Researcher: The target is a cupin domain-containing protein from Actinopolymorpha: MSVFVTRIEEVAADENDRRTIWRLLNSSTVPDLTTANAGIVSYRPRPEGAPPAELGGAHDFPEFYYVVSGKGVVAGPDGEATISEGDSFLIQAGTPHSIWSTADEPVTTFYVALRGR
The starting minibinder is: SDIEVDDDQFAAIALAFRKYHAADPGLSNEKKARLVARDFEKKFGIPAEEMYPSVLRLVRSFARAQARREARQ
All structures and binding outcomes here are computed predictions, not measurements.

What does Glu4Arg/Phe10His/Ala14Glu do to the binder?

Modeller: Predicted binding is greatly reduced, and the binder cannot be placed reliably. Originally, Glu4 in the N-terminal loop hydrogen-bonds to target Asn16 and pairs with target Arg19. In helix 1, Phe10 lies against target Asp14 and Arg23, while Ala14 grazes target Ser28. Reversing a charge beside an arginine is a plausible cause, but the effects are inseparable here.

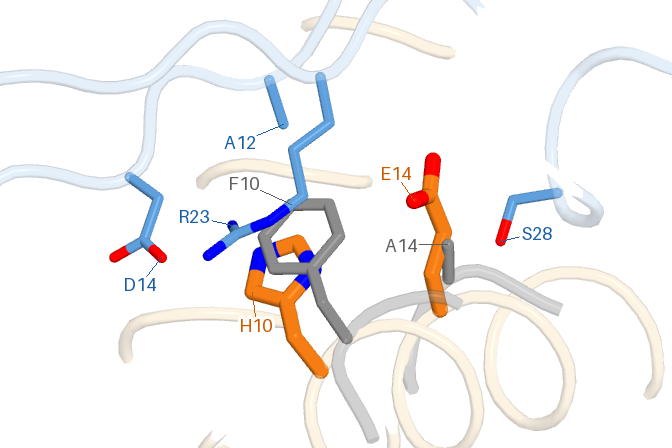
Phe10His/Ala14Glu near target Asp14, Arg23 and Ser28, with old side chains gray, new ones orange and target residues blue. In every panel, a dashed line is a polar contact in that particular model; the description keeps to bonds found in a majority of the models.

Researcher: And Leu15Asn/Phe62Lys/Arg68Tyr, spanning helices 1 and 3?

Modeller: The calculation disfavors it. Asn15 and Lys62 still touch target Ser28 and Ala12, respectively, but replace hydrophobic groups with polar ones. Tyr68 rests against target Glu9 and Glu10 without arginine's hydrogen bond to the Glu9 backbone. Either kind of change could contribute.

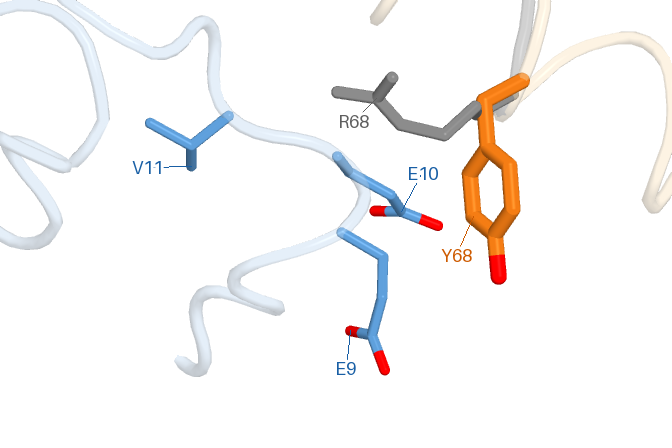
Arg68Tyr beside target Glu9, Glu10 and Val11.

Researcher: What about Glu4Phe/Asp7Gln/Ala11Met?

Modeller: Predicted binding is sharply reduced, with no dependable arrangement. In helix 1, Asp7 normally forms a salt bridge with target Arg23 and a hydrogen bond with target Asn37, and Ala11 skims the target's Asn26 to Ser28 loop. Removing the negative charges at 4 and 7 probably suits this arginine-rich surface poorly.

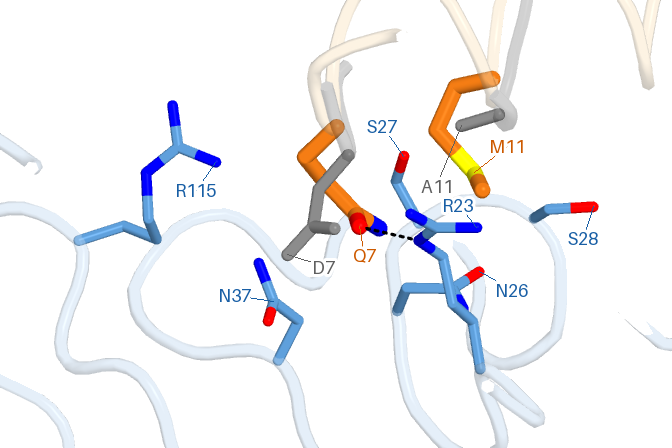
Asp7Gln/Ala11Met near target Arg23, Asn26, Ser28 and Asn37.

Researcher: How does Leu15Arg fare, in helix 1?

Modeller: Predicted binding is improved, and this becomes the baseline. Leucine touches target Ser28, whereas arginine finds no lasting partner. Binder Arg18 also loses its hydrogen bond to the Ser28 backbone. The contacts do not explain the gain.

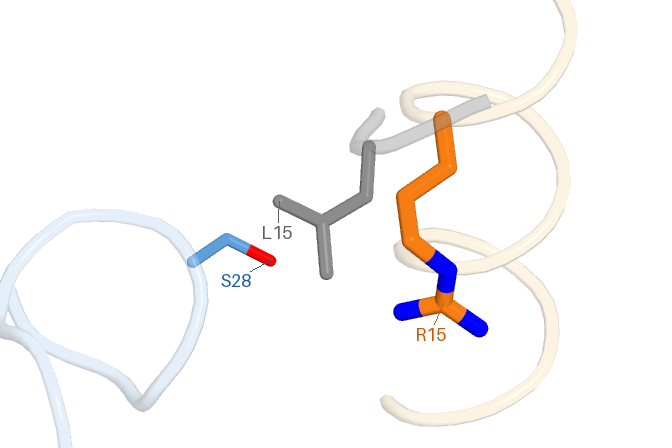
Leu15Arg beside target Ser28.

Researcher: From that baseline, what does Glu4Met/Asp8Val/Phe10Met give?

Modeller: It is strongly disfavored by the calculation, which finds no trustworthy complex. In the baseline, Glu4 pairs with target Arg18, and Asp8 in helix 1 with target Arg115. Neutral side chains cannot supply those salt bridges, and methionine also replaces the ring against target Asp14 and Arg23.

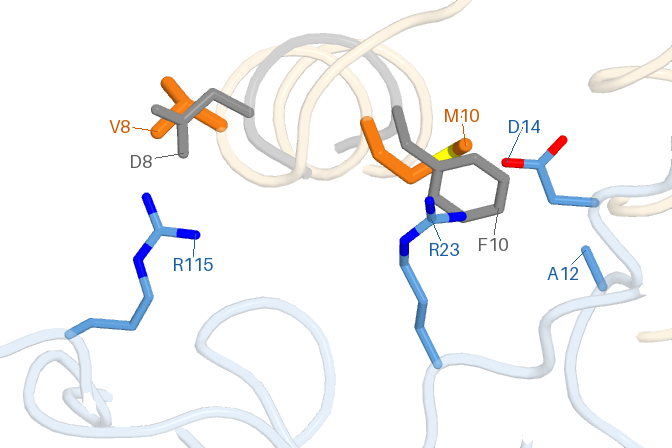
Asp8Val/Phe10Met near target Asp14, Arg23 and Arg115.

Researcher: And Ser61Thr/Phe62Pro/Arg69Lys, all in helix 3?

Modeller: Predicted binding is greatly reduced, leaving the binder's position uncertain. Baseline Ser61 and Arg69 hydrogen-bond to the backbone of target Ala13 and Glu10, respectively, and Phe62 covers target Ala12. Proline lacks the amide hydrogen a helix needs, so it may distort this whole face.

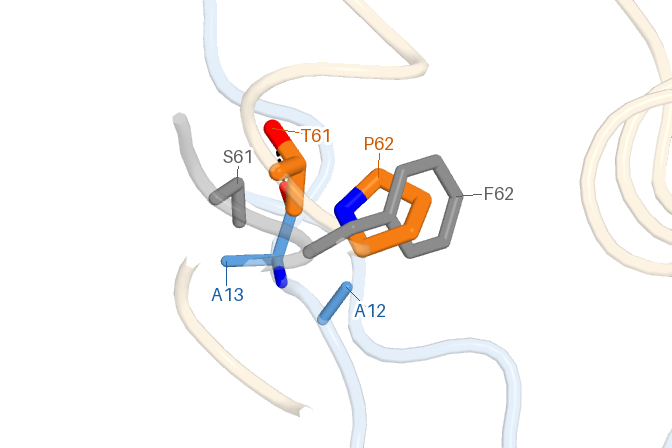
Ser61Thr/Phe62Pro beside target Ala12 and Ala13.

Researcher: What happens with Glu4Arg alone?

Modeller: The calculation strongly disfavors it. The hydrogen bond to target Asn16 and salt bridge to target Arg18 disappear, and the new positive charge sits near target Arg19. Binder Asp8 also loses target Arg115. This substitution suffices for a large predicted loss, most likely because repulsion replaces attraction.

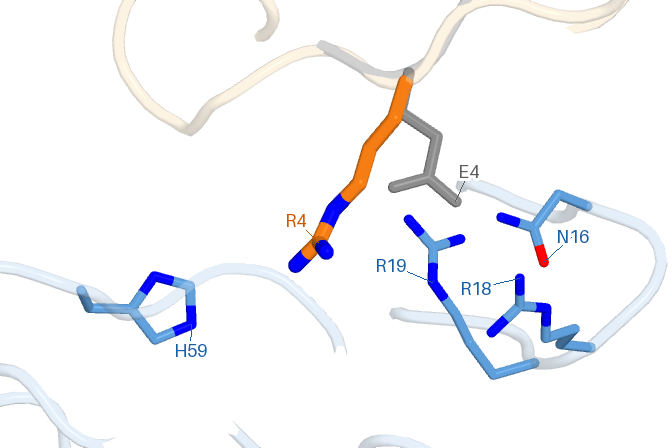
Glu4Arg among target Asn16, Arg18 and Arg19.

Researcher: What about Arg57Tyr/Leu58Asn/Ala65Met in helix 3?

Modeller: Predicted binding is reduced by a wide margin. Tyr57 lies against target Glu15 and Asn16 but lacks arginine's hydrogen bond to the Glu15 backbone. Asn58 only brushes target Asp14, which leucine rests against. Met65 keeps target Ala12 but loses Val11. Together they seem to loosen the helix's fit.

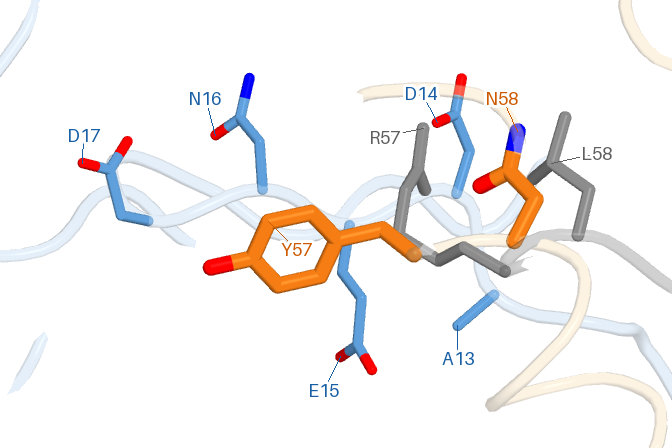
Arg57Tyr/Leu58Asn beside target Asp14, Glu15 and Asn16.

Researcher: And Leu58Ala/Ser61Phe/Arg69Lys, on the same helix?

Modeller: This is heavily disfavored by the calculation, and no reliable placement emerges. Alanine offers less surface to target Asp14. Phenylalanine lacks serine's hydroxyl for the target Ala13 backbone and may crowd it. Lysine keeps the charge near target Glu10, but has fewer hydrogen-bond donors than arginine.

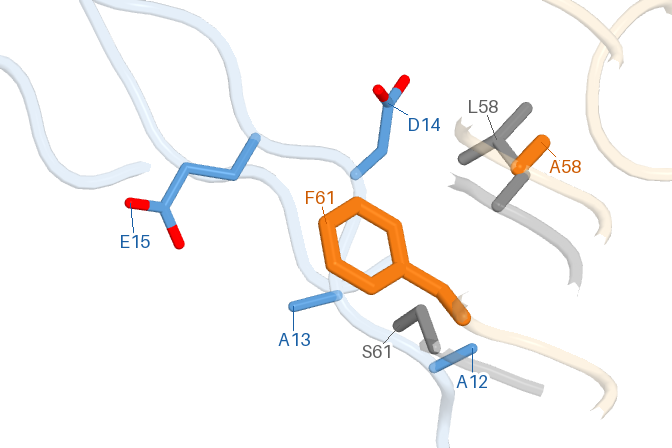
Leu58Ala/Ser61Phe beside target Ala13 and Asp14.

Researcher: How about Ala11Tyr/Leu58Ile/Arg69Tyr?

Modeller: Predicted binding is reduced. Tyr11 gains contact with target Asn26 and Ser28, but Ile58 loses target Asp14, and Tyr69 touches target Glu10 without the backbone hydrogen bond. The added contact from helix 1 apparently fails to offset the losses on helix 3.

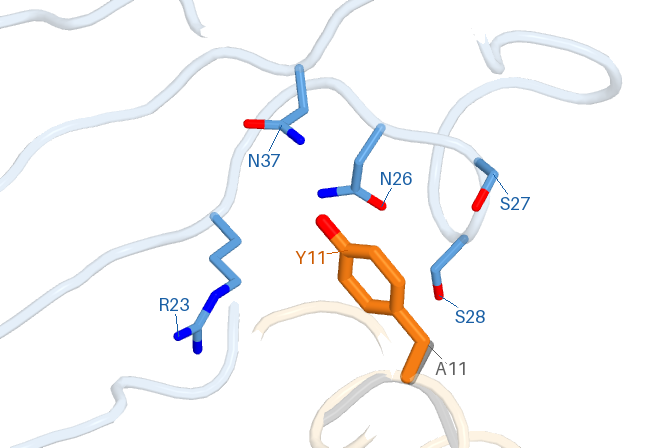
Ala11Tyr beside target Asn26, Ser27 and Ser28.

Researcher: What does Phe10Trp/Glu41Lys/Val55Ile do?

Modeller: Predicted binding is essentially unchanged, so the baseline stays. Trp10 keeps target Asp14 and Arg23 and also reaches target Ala12, suggesting room for a larger ring. Positions 41 in helix 2 and 55 in helix 3 have no persistent target contact before or after.

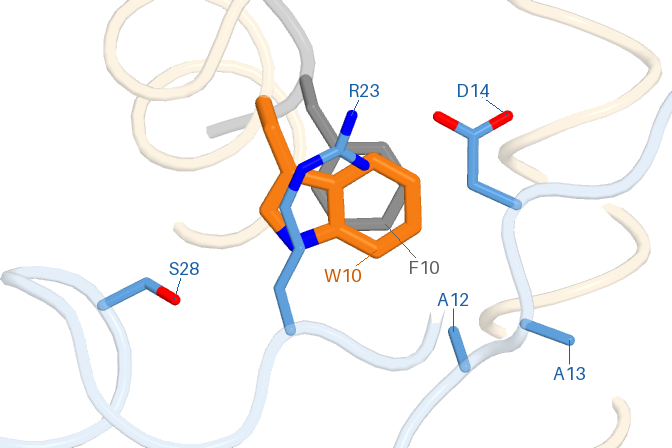
Phe10Trp near target Ala12, Asp14 and Arg23.

Researcher: And Leu58Phe/Phe62Tyr/Arg69Met?

Modeller: Predicted binding is sharply reduced, without a credible bound position. The side chains facing target Asp14 and Ala12 both grow, and methionine cannot replace arginine's hydrogen bond to the target Glu10 backbone. Crowding or lost polar contact could be responsible.

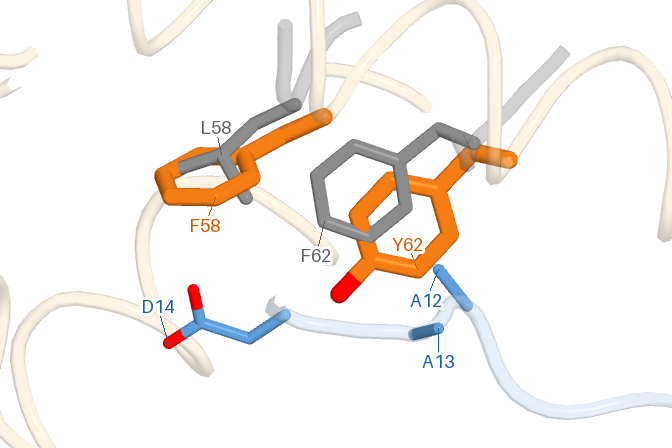
Leu58Phe/Phe62Tyr beside target Ala12, Ala13 and Asp14.

Researcher: What about Glu4Asp/Phe10Trp/Ala12Phe?

Modeller: The calculation has no real preference, and none of these is kept. Asp4 preserves the hydrogen bond to target Asn16 and salt bridge to target Arg18, so a shorter acid appears adequate. Trp10 retains target Asp14 and Arg23. Binder position 12, in helix 1, makes no regular contact with either side chain.

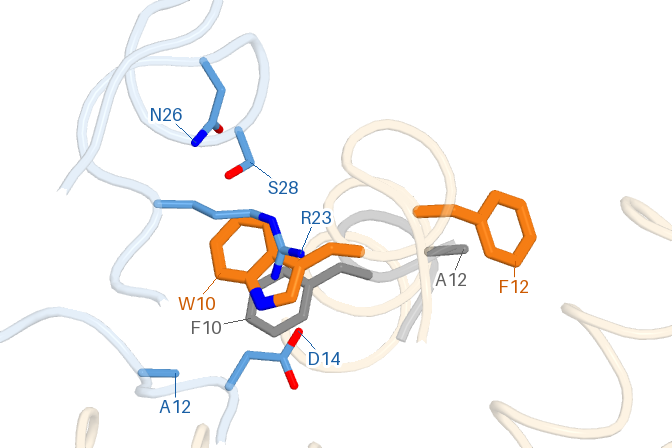
Phe10Trp/Ala12Phe with target Asp14, Arg23 and Ser28.

Researcher: How does Leu58Thr/Arg68His/Arg72Gln compare?

Modeller: It is strongly disfavored by the calculation. Thr58 loses target Asp14, and His68 touches target Glu9 without bonding to its backbone. At the end of helix 3, Gln72 gives up the salt bridge to target Glu10. It also removes a like charge near target Arg7, but any relief seems outweighed.

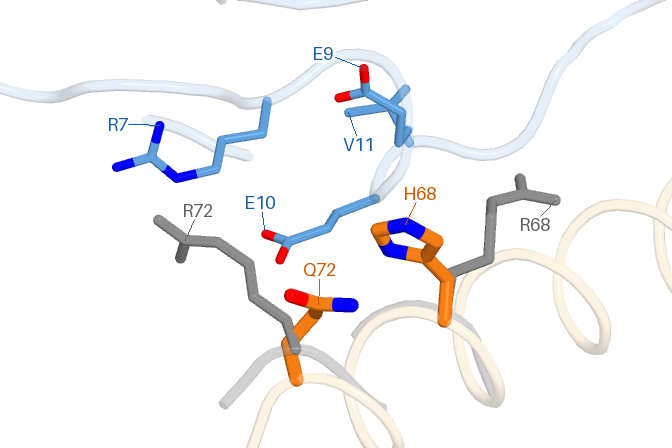
Arg68His/Arg72Gln near target Arg7, Glu9 and Glu10.

Researcher: And Arg15Leu/Arg18Glu/Phe62Leu?

Modeller: The calculation favors it, and all three substitutions enter the baseline. Restored Leu15 touches target Ser28 again, Glu18 in helix 1 grazes that serine, and Leu62 keeps target Ala12. Elsewhere, the backbone of binder Val5 gains a hydrogen bond to target Arg23. Since Leu15Arg alone is also favored, the gain probably owes something to position 18 or 62, though neither is isolated.

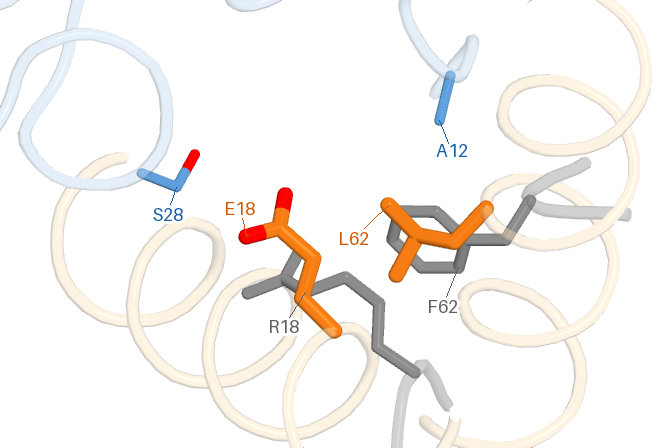
Arg18Glu/Phe62Leu with target Ala12 and Ser28.

Researcher: What does Asp7Leu do from there?

Modeller: Predicted binding is reduced. Asp7 forms a salt bridge with target Arg23 and now a hydrogen bond with target Tyr111. Leucine makes neither, instead lying against target Asn37, Phe61 and Arg115, and binder Val5 loses its bond to Arg23. Hydrophobic contact seems a poor replacement for this polar network.

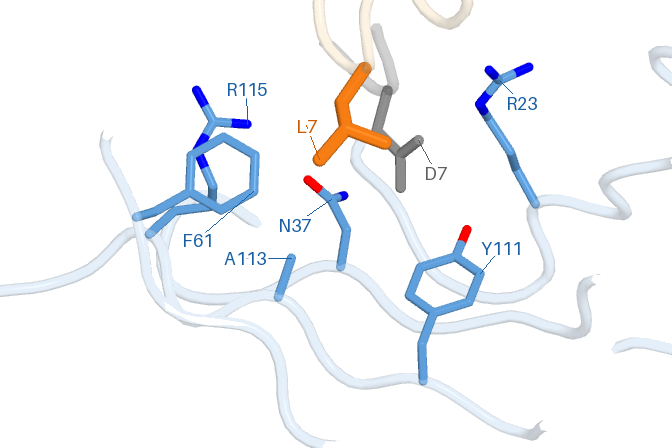
Asp7Leu among target Arg23, Asn37, Phe61, Tyr111 and Arg115.

Researcher: And Glu4Met/Ala11Gly/Ala65Lys?

Modeller: Predicted binding is greatly reduced, and the docking becomes unreliable. Methionine cannot pair with target Arg19 as Glu4 does. Glycine may destabilize helix 1 beside the target's Asn26 loop, and lysine is long and charged where Ala65 nestles against target Val11 and Ala12.

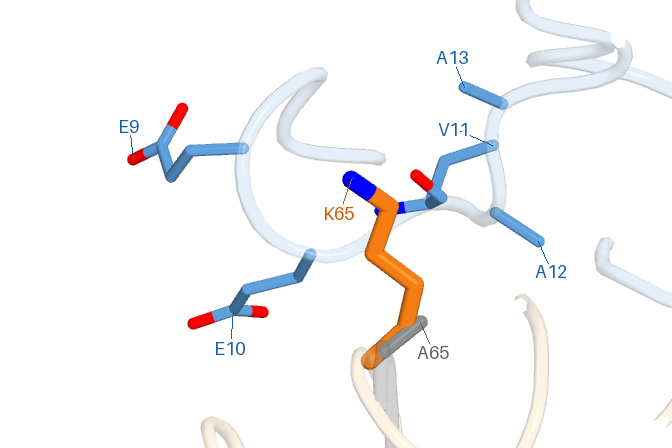
Ala65Lys beside target Val11 and Ala12, with the variant overlaid on the earlier design's pose.

Researcher: What about Phe10Tyr/Ala16Ser/Phe40Tyr?

Modeller: Predicted binding is improved, making this the baseline. Tyr10 lies against target Arg23 as phenylalanine does. Positions 16 in helix 1 and 40 in helix 2 still have no consistent target contact. Binder Asp6 gains a salt bridge to target Arg115, which may help, but no single substitution can be credited.

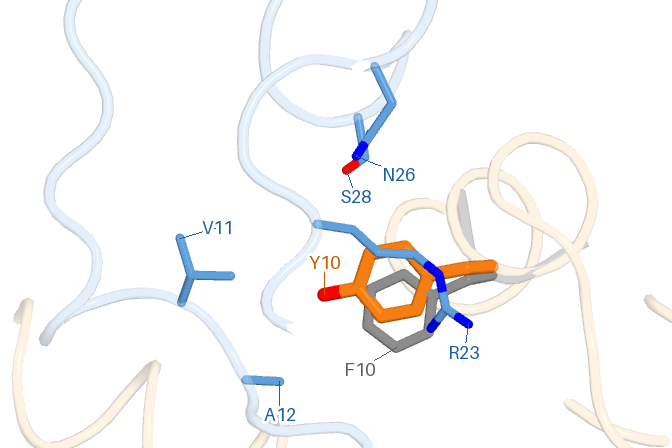
Phe10Tyr near target Ala12, Arg23 and Asn26.

Researcher: And Tyr10Leu/Leu58Asp/Arg69Pro?

Modeller: The calculation strongly disfavors it and settles on no convincing complex. Leucine removes the ring against target Arg23, and Asp58 would put a negative charge beside target Asp14. Proline cannot donate the hydrogen bond to the target Glu10 backbone and may disrupt helix 3.

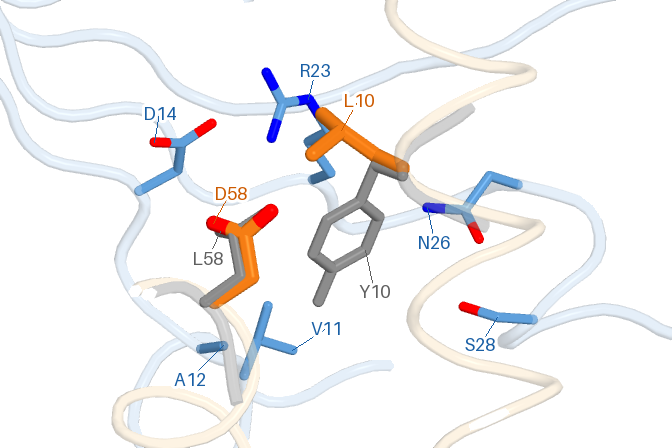
Tyr10Leu/Leu58Asp near target Asp14 and Arg23, with the variant overlaid on the earlier design's pose.

Researcher: Which design is best overall?

Modeller: The one carrying Phe10Tyr/Ala16Ser/Arg18Glu/Phe40Tyr/Phe62Leu relative to the start. Its predicted binding is greatly improved, and its interface is modelled with confidence. Its sequence is: SDIEVDDDQYAAIALSFEKYHAADPGLSNEKKARLVARDYEKKFGIPAEEMYPSVLRLVRSLARAQARREARQ

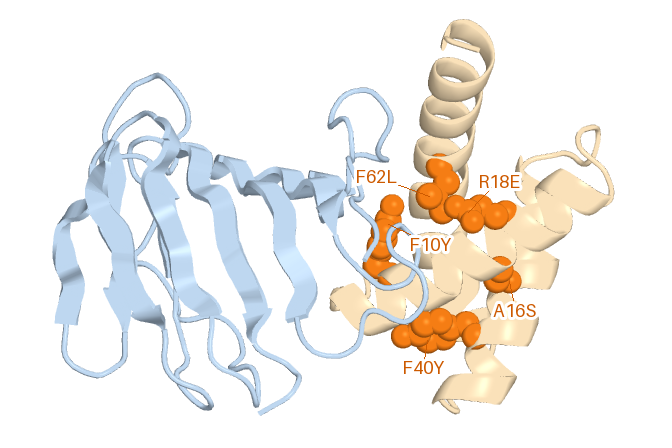
The final complex, with the target pale blue, the binder pale orange and side chains that differ from the start as orange spheres.

Researcher: What does this target want from a binder?

Modeller: The predictions favor an acidic N-terminal region facing the target's arginines. Binder position 4 suits glutamate, or aspartate, beside target Asn16, Arg18 and Arg19, and Asp7 suits target Arg23 and Tyr111. Single substitutions support both positions. Asp6 and Asp8 add salt bridges to target Arg115, and an aromatic ring at 10 fits against target Arg23.

Along helix 3, they favor Leu58 against target Asp14, Ser61 bonding to the target Ala13 backbone, a hydrophobic side chain at 62 over target Ala12, and small Ala65 against target Val11 and Ala12. Arginines at 68, 69 and 72 engage the backbone and acidic surface around target Glu9 and Glu10. These preferences are less certain because they come from combined substitutions: every variant replacing Leu58 or Arg69 is disfavored, but neither changes alone.

The calculation argues most directly against a positive charge at 4 and against trading Asp7 for a hydrophobic residue. Proline in helix 3 and bulky side chains at 61 or 65 also look best avoided.